# Shaping a minibinder against an IS200-like transposase

Target, a bacterial transposase IS200-like domain-containing protein: MKCDPTQNLHRRSIRLSGYDYSRSGAYFITICTHNRFSLFGQITDGEMHLNDSGRMIERCWNEIPVHFPHVELDAFVVMPNHVHGIVAIADSPNPPRKPPITPIQPSGTSKTIGSIVRGFKIGVTTWMRQNTNVHDVWQRNYWERIIRNEPELNRIREYILNNPVNWDSDSLYVVNPQCNR

Starting minibinder, 92 residues: QLDEDEVINFVKEYTGNEEQAEKIVKEVPDKKDQQIMVDAVQELDELEIEDLDDVIKVMKKYGITDPNSKLFKGVLSTYGGVGAYDYNFLNN

Modelled complex:
């Protein structure tokens, strides 16, 4: 369990295939840095202090709805070596053009979350390669969990909000980070 | 060879939104280019590519060399929702 200290799931992109209640689906996402390097800043007295790379993370995250106009952002936190966020994907108002028998298509809405995460990763990595000495920013892939009800959403929101104050006990905590900032 | 509706359905699996998928496909109206876009996105997805330098390498295999071309943008908009995140926005 490298990137998600609140869950015992060890899978990188676990979704129920063929699930069609995506009209208001919410997803808890965790993305970790390469080798858990503390690239985005430091925690002091339970408070996150972003460096320039950490501020770039916030900008790229907040740009997601520009690139995916049907996505809404919920709770989000930048930690020294990872980010947590909740995204919600609104359903399309238009009817399907064709039956879902389109050949060769992979199934599931997980491709959309993958596209969101890849766009975010690419934006951050491009900036960091041009503005820092860091070349490898991210651990490959990411962790996602579909949020199935409002009590679960509220528990995950609370986890995200409390992440900085709980940093010392976080399973992603690194005592002597290598940071090229 | 996919018809236009099939291309839109393919793109929609990545964007999660039919209106956005239609917009992307409209910007790539040539049917041969639409098939190239589908093939490139499939390979990027199969290889789990997560950085722009490797996207560019795969794009070259398909003859997609100009980052400002509609075909390049169509592939990136589908695969990562990214007009390659214009890092100049950092100066705003």
């Amino acid at each position: 369990m490298k990137c998600d200290p609140t869950q015992n799931l060890h899978r990188r992109s676990i979704r129920l295939s063929g699930y069609d209640y995506s009209r208001s689906g919410a997803y808890f996402i965790t993305i970790c840095t390469h080798n858990r390097f503390s690239l985005f800043g430091q925690i002091t007295d339970g408070e996150m202090h972003l460096n320039d790379s950490g501020r770039m993370i916030e900008r790229c995250w907040n740009e997601i709805p520009v690139h995916f106009p049907h996505v809404e952002l919920d709770a989000f936190v930048v930690m020294p070596n990872h980010v947590h966020g909740i995204v919600a994907i609104a359903d399309s108002p238009n009817p399907p053009r064709k039956p879902p028998i389109t050949p060769i298509q992979p199934s599931g809405t997980s491709k959309t979350i993958g596209s969101i995460v890849r766009g975010f990763k690419i934006g951050v990595t491009t900036w960091m390669r041009q503005n820092t000495n860091v070349h490898d920013v991210w651990q490959r892939n990411y962790w996602e969990r579909i949020i199935r009800n409002e009590p679960e959403l509220n528990r995950i929101r609370e986890y995200i909000l409390n992440n900085p104050v709980n940093w010392d006990s976080d399973s992603l905590y690194v005592v002597n980070p290598q940071c090229n900032r | 060879q996919l018809d236009e509706d099939e291309v839109i359905n393919f793109v929609k699996e990545y964007t999660g939104n039919e209106e956005q998928a239609e917009k992307i496909v409209k910007e790539v109206p040539d049917k041969k280019d639409q098939q190239i876009m589908v093939d490139a996105v499939q390979e990027l997805d199969e290889l789990e590519i997560e950085d722009l330098d490797d996207v560019i390498k795969v794009m070259k295999k398909y003859g997609i060399t100009d980052p400002n071309s509609k075909l390049f943008k169509g592939v990136l908009s589908t695969y990562g929702g990214v007009g390659a995140y214009d890092y100049n926005f950092l100066n705003n």

The site on the target centred on a helix carrying K111, S115, R118, G119 and K121. Around it lay H67 and H70, a loop bearing R140 and N141, and another bearing R97 and K98. The starting binder met this largely basic surface with acidic side chains and backbone hydrogen bonds.

Nothing here was measured; every structure and every effect on binding was predicted. Each candidate was made by mutating the best design so far.

## Helix 6 and the acidic contacts

Relative to the starting binder, Y87K with L88 introduced by N88L was predicted to bind better. Neither helix 6 position had held a steady contact. L88 now grazed the target's T126 and Q130, and binder D51 settled against target R129, although K87 lay near the like charge of target R59. Added packing may have helped, but neither mutation could be credited alone. Both were carried forward.

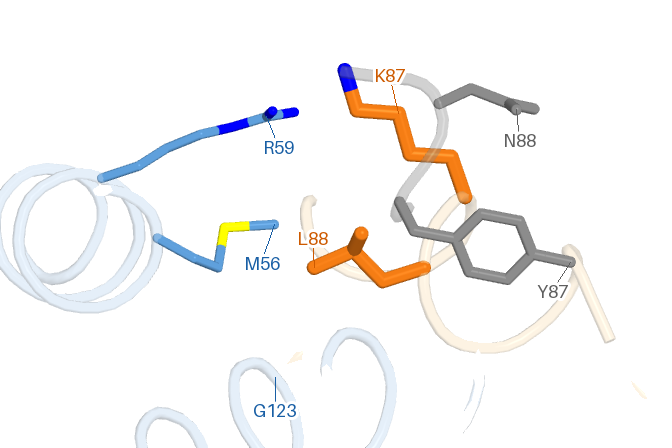
Y87K and N88L near target M56, R59 and G123, with old side chains in gray, new ones in orange and target residues in blue. Throughout, dashed lines are the polar contacts of just the one model drawn; the text follows the consensus of the predictions, so the two can differ.

In silico, L88M left affinity about unchanged. Methionine rested more fully against the target's T126 and Q130, yet the closer fit brought no evident advantage, and leucine stayed.

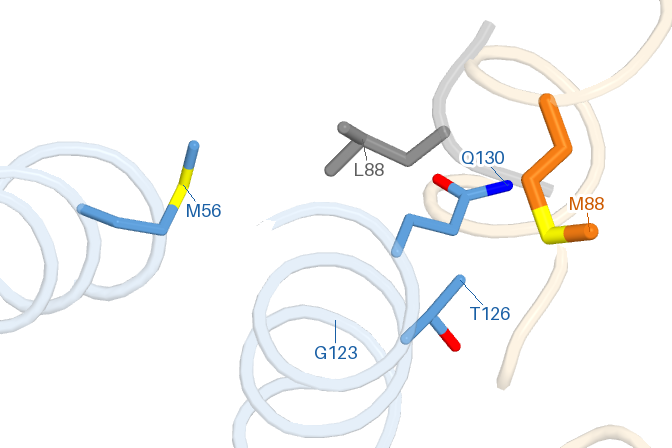
L88M near target M56, G123, T126 and Q130.

Predicted binding after E50M was about the same. This loop glutamate had formed a salt bridge with target K121 and a hydrogen bond to the backbone of target N141. Methionine instead spread over the target's V117, R118, K121, R140 and Y142, while binder E48 and D51 lost salt bridges. Packing apparently offset the polar losses, and E50 was retained.

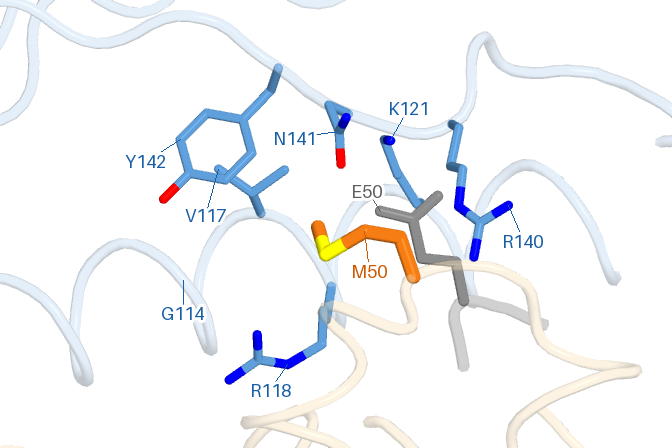
E50M among target G114, V117, R118, K121, R140, N141 and Y142.

Relative to the best design so far, F89T probably bound about as well, as modelled. The helix 6 phenylalanine had only brushed target T126, so little was lost when threonine made no lasting contact. It was not adopted.

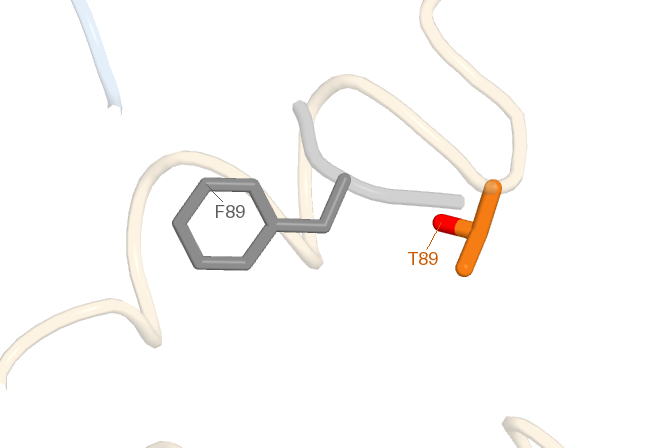
F89T, with no target residue close enough to show.

In silico, D5S with E6Q had no clear effect on affinity. In helix 1, D5 had paired with target R97 and leaned on K98, while E6 touched target I101. These contacts vanished as the pose shifted, but binder Q20 reached target P69 and binder V82 hydrogen-bonded to target H67, perhaps in compensation. The pair was set aside.

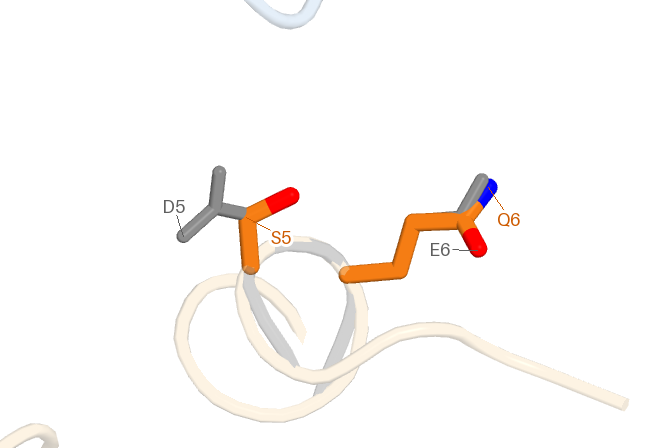
D5S and E6Q, with no target residue within drawing range.

## Facing the target's central helix

Predicted binding after Y14N with E22W was weaker. In helix 1, N14 still touched the target's K111 and S115 but lacked the tyrosine's backbone hydrogen bond to T112. In helix 2, W22 gave up the salt bridge to target R97. Binder Y79 also lost a backbone hydrogen bond to target R118. Either mutation could have been responsible, and neither was kept.

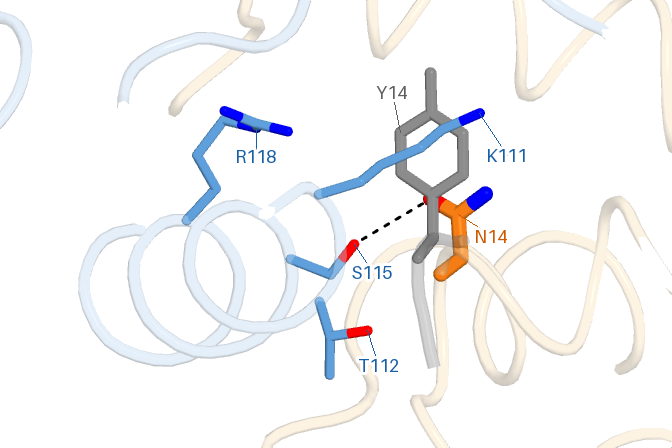
Y14N beside target K111, T112, S115 and R118.

Relative to the best design so far, E50M with A84R was predicted to bind far worse. M50 touched target K121 without the former polar bonds. In helix 6, A84 had only skimmed target H67, whereas arginine pressed on the target's H67 and G119 and bonded to the G119 backbone. Since E50M alone had been tolerated, A84R was the likely cause, by itself or in combination, perhaps because it crowded a close approach.

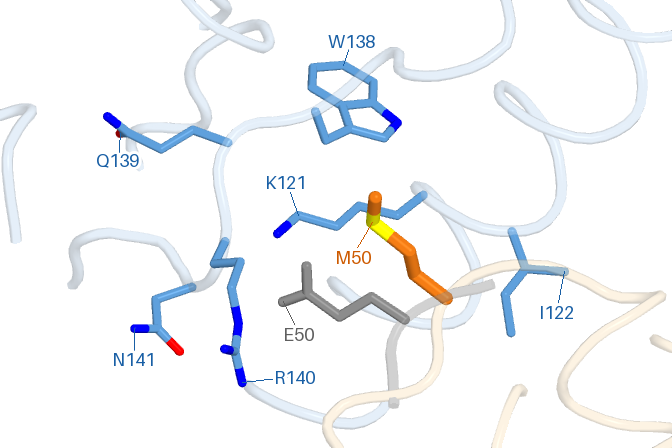
E50M among target K121, I122, W138, Q139, R140 and N141.

In silico, A84Y with Y85Q lowered affinity. Y84 lay against the target's H67 and G119 and hydrogen-bonded to its F120 backbone, while Q85 lost the tyrosine's contact with target G123. Extra bulk at binder position 84 again accompanied a setback, though removing the neighbouring ring could also have explained it.

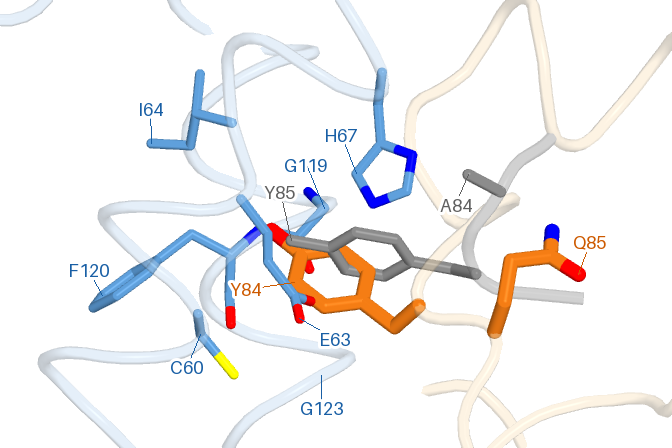
A84Y and Y85Q near target E63, H67, G119, F120 and G123.

Predicted binding after Y85K with F89V was much weaker. The binder took a different pose, with K85 on target T126 instead of G123 and V89 out of steady contact. The earlier tolerance of F89T pointed towards position 85, without proving it. Glycine leaves a helix's backbone exposed, offering a surface that may have suited the flat tyrosine ring.

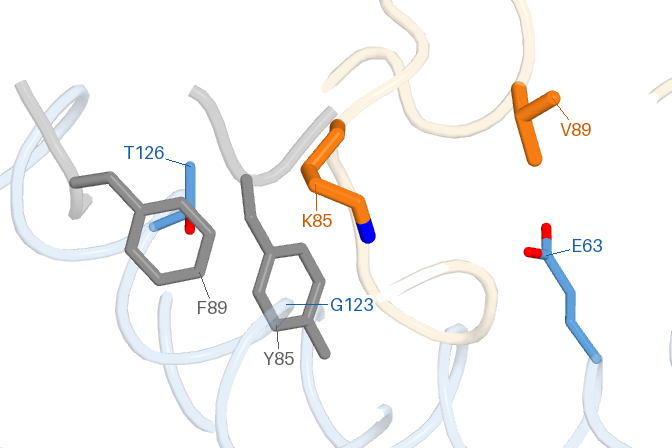
Y85K and F89V near target E63, G123 and T126.

## Around the target's R140, K111 and R118

Relative to the best design so far, which still carried only Y87K and N88L, L47F was expected to bind about the same. The pose shifted, but either side chain at this helix 3 position merely grazed target R140. Leucine remained.

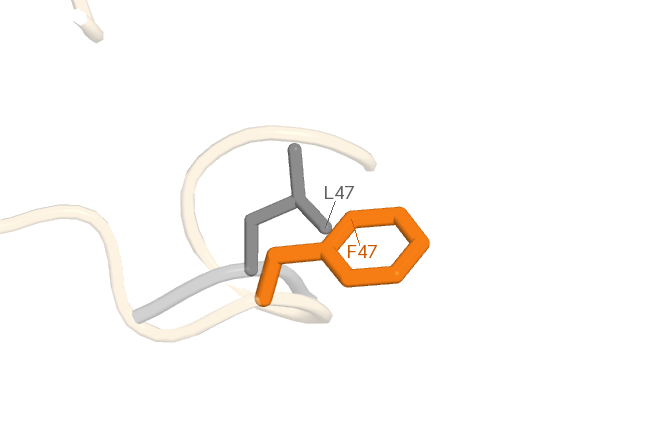
L47F, with no target residue near enough to draw.

In silico, E13Y sharply lowered affinity. The helix 1 glutamate had rested on the target's I104 and K111, with its backbone hydrogen-bonded to T112. Tyrosine met target K98 instead, in a different pose. Although any residue has a backbone, this side chain may have helped place it for those bonds.

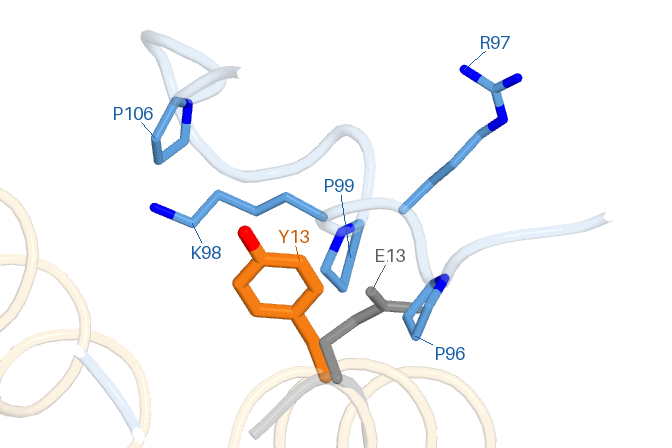
E13Y near target P96, R97, K98, P99 and P106.

Computed binding after D45Y was far weaker. The helix 3 aspartate had formed a salt bridge with target K111. Tyrosine covered the target's I104, Q105 and K111, but this broader contact apparently could not replace the charge pair.

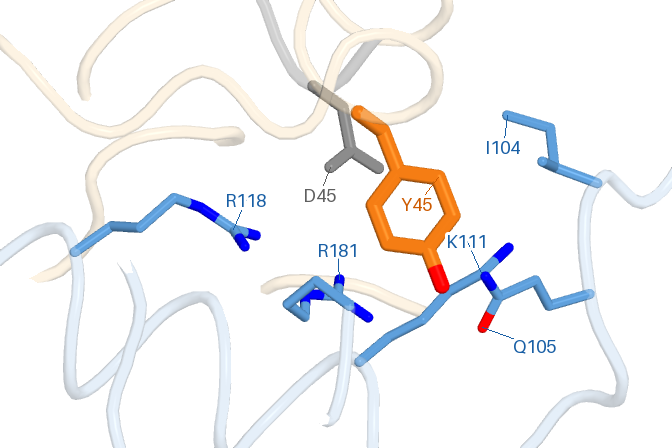
D45Y among target I104, Q105, K111, R118 and R181.

Relative to the best design so far, Y79F was predicted to bind worse. Both residues, in helix 5, lay against target R118 and made a backbone hydrogen bond to it. Contacts with target R97 disappeared elsewhere, but a similar loss had been tolerated before. The hydroxyl seemed to matter, though these contacts did not explain why.

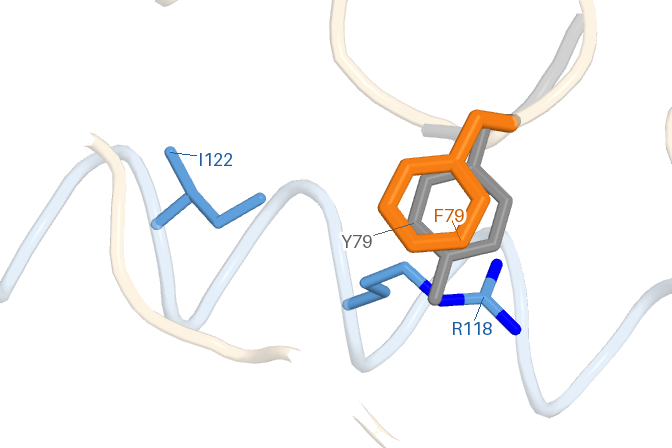
Y79F beside target R118 and I122.

## The binder's tail and the target's R97 loop

In silico, N92L did not appreciably alter affinity. Neither residue at the binder's C terminus engaged the target steadily, and asparagine stayed.

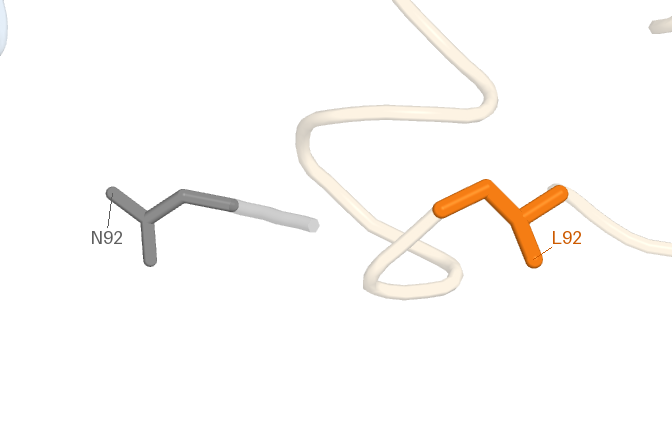
N92L, with no target residue close enough to appear.

Predicted binding after E22Y was about the same. Binder positions 22 and 5 lost their salt bridges to target R97, while contacts formed elsewhere with the target's H67, P69 and N141. The candidate was not kept. It suggested that Y14N had been the costly partner of E22W, although tryptophan need not behave like tyrosine.

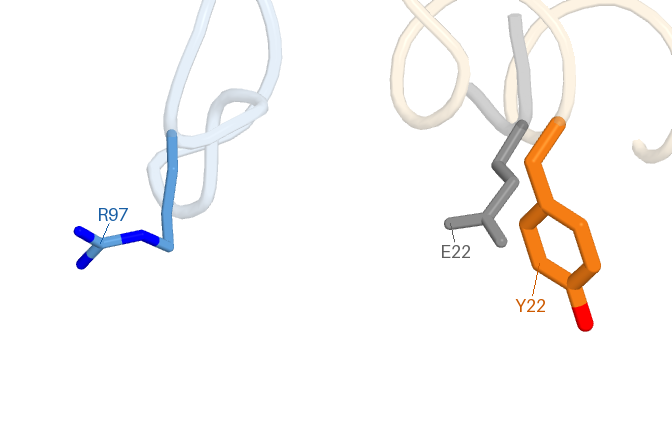
E22Y beside target R97.

## The binder's acidic loop and helix 5

Relative to the best design so far, I49E was predicted to bind far worse. Isoleucine had lightly touched target R118. Glutamate gained a salt bridge with target R140, but binder E48 lost its own to that arginine, and binder Y14 and D51 also lost contacts. Another charge in an already acidic loop may have competed with its neighbours or removed hydrophobic support.

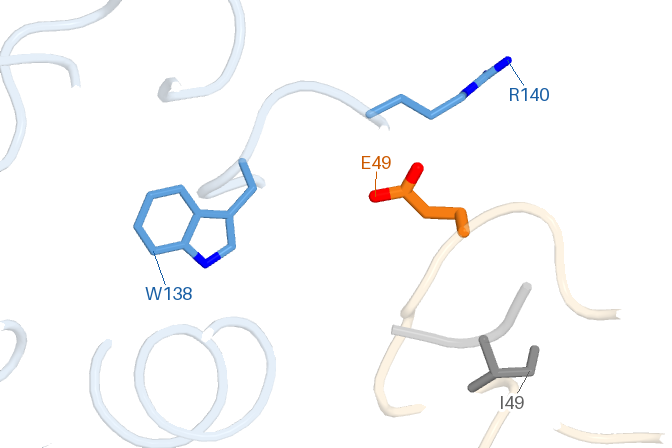
I49E near target W138 and R140.

In silico, G80L raised affinity. The helix 5 glycine had scarcely reached the target's F68, S115 and G119, whereas leucine nestled against its R118, G119 and I122. Binder V82 gained hydrogen bonds to target H67, although binder Y14 and Q20 lost theirs to target S115 and H67, respectively. Leucine plausibly filled space left open beside the target's glycine, and it was carried forward.

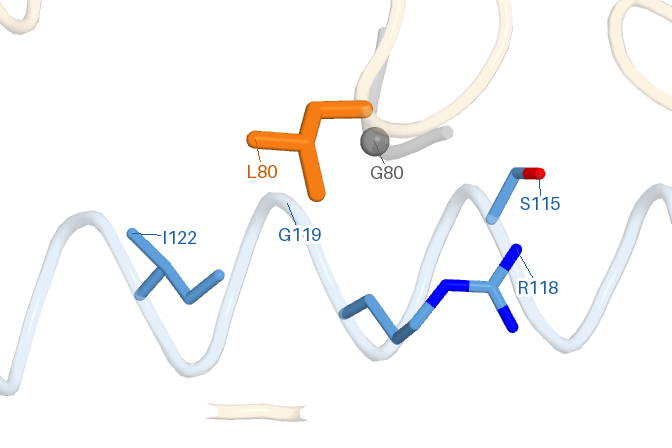
G80L beside target S115, R118, G119 and I122.

## The whole interface

The best design overall combined G80L, Y87K and N88L. It was predicted to bind far better than the starting binder, with a confidently modelled interface. In that model, K87 formed a salt bridge with target E63, L88 lay on target I122 and T126, and the Y79 side chain hydrogen-bonded to target R118.

Final sequence: QLDEDEVINFVKEYTGNEEQAEKIVKEVPDKKDQQIMVDAVQELDELEIEDLDDVIKVMKKYGITDPNSKLFKGVLSTYLGVGAYDKLFLNN

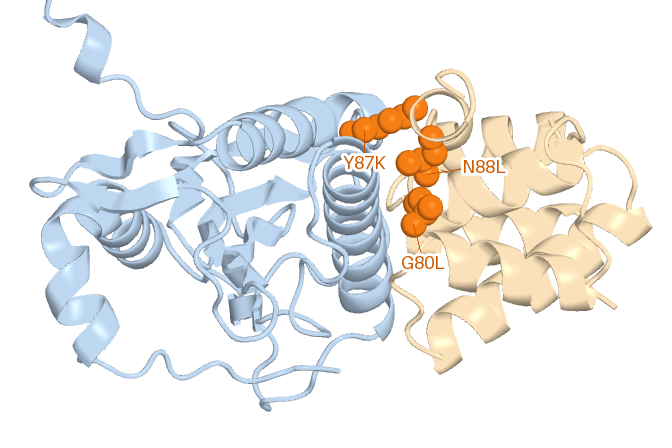
The final complex, with the target in pale blue, the binder in pale orange and the mutated side chains as orange spheres.

The predictions favored a binder that combined nonpolar packing on the target's central helix with acidic partners for its basic residues. On the binder, that meant leucine at 80, tyrosine at 79, probably a small residue at 84 and a ring at 85, and the pair K87 and L88, with methionine an acceptable substitute at 88. It also meant keeping E13 and D45 by target K111, and hydrophobic I49 within the acidic loop.

Binder positions 5, 6, 22, 47, 50, 89 and 92 each tolerated at least one substitution. The predictions disfavored trading E13 or D45 for tyrosine, placing an acid at 49, removing the Y79 hydroxyl and, less certainly, replacing Y14 or Y85 or enlarging A84.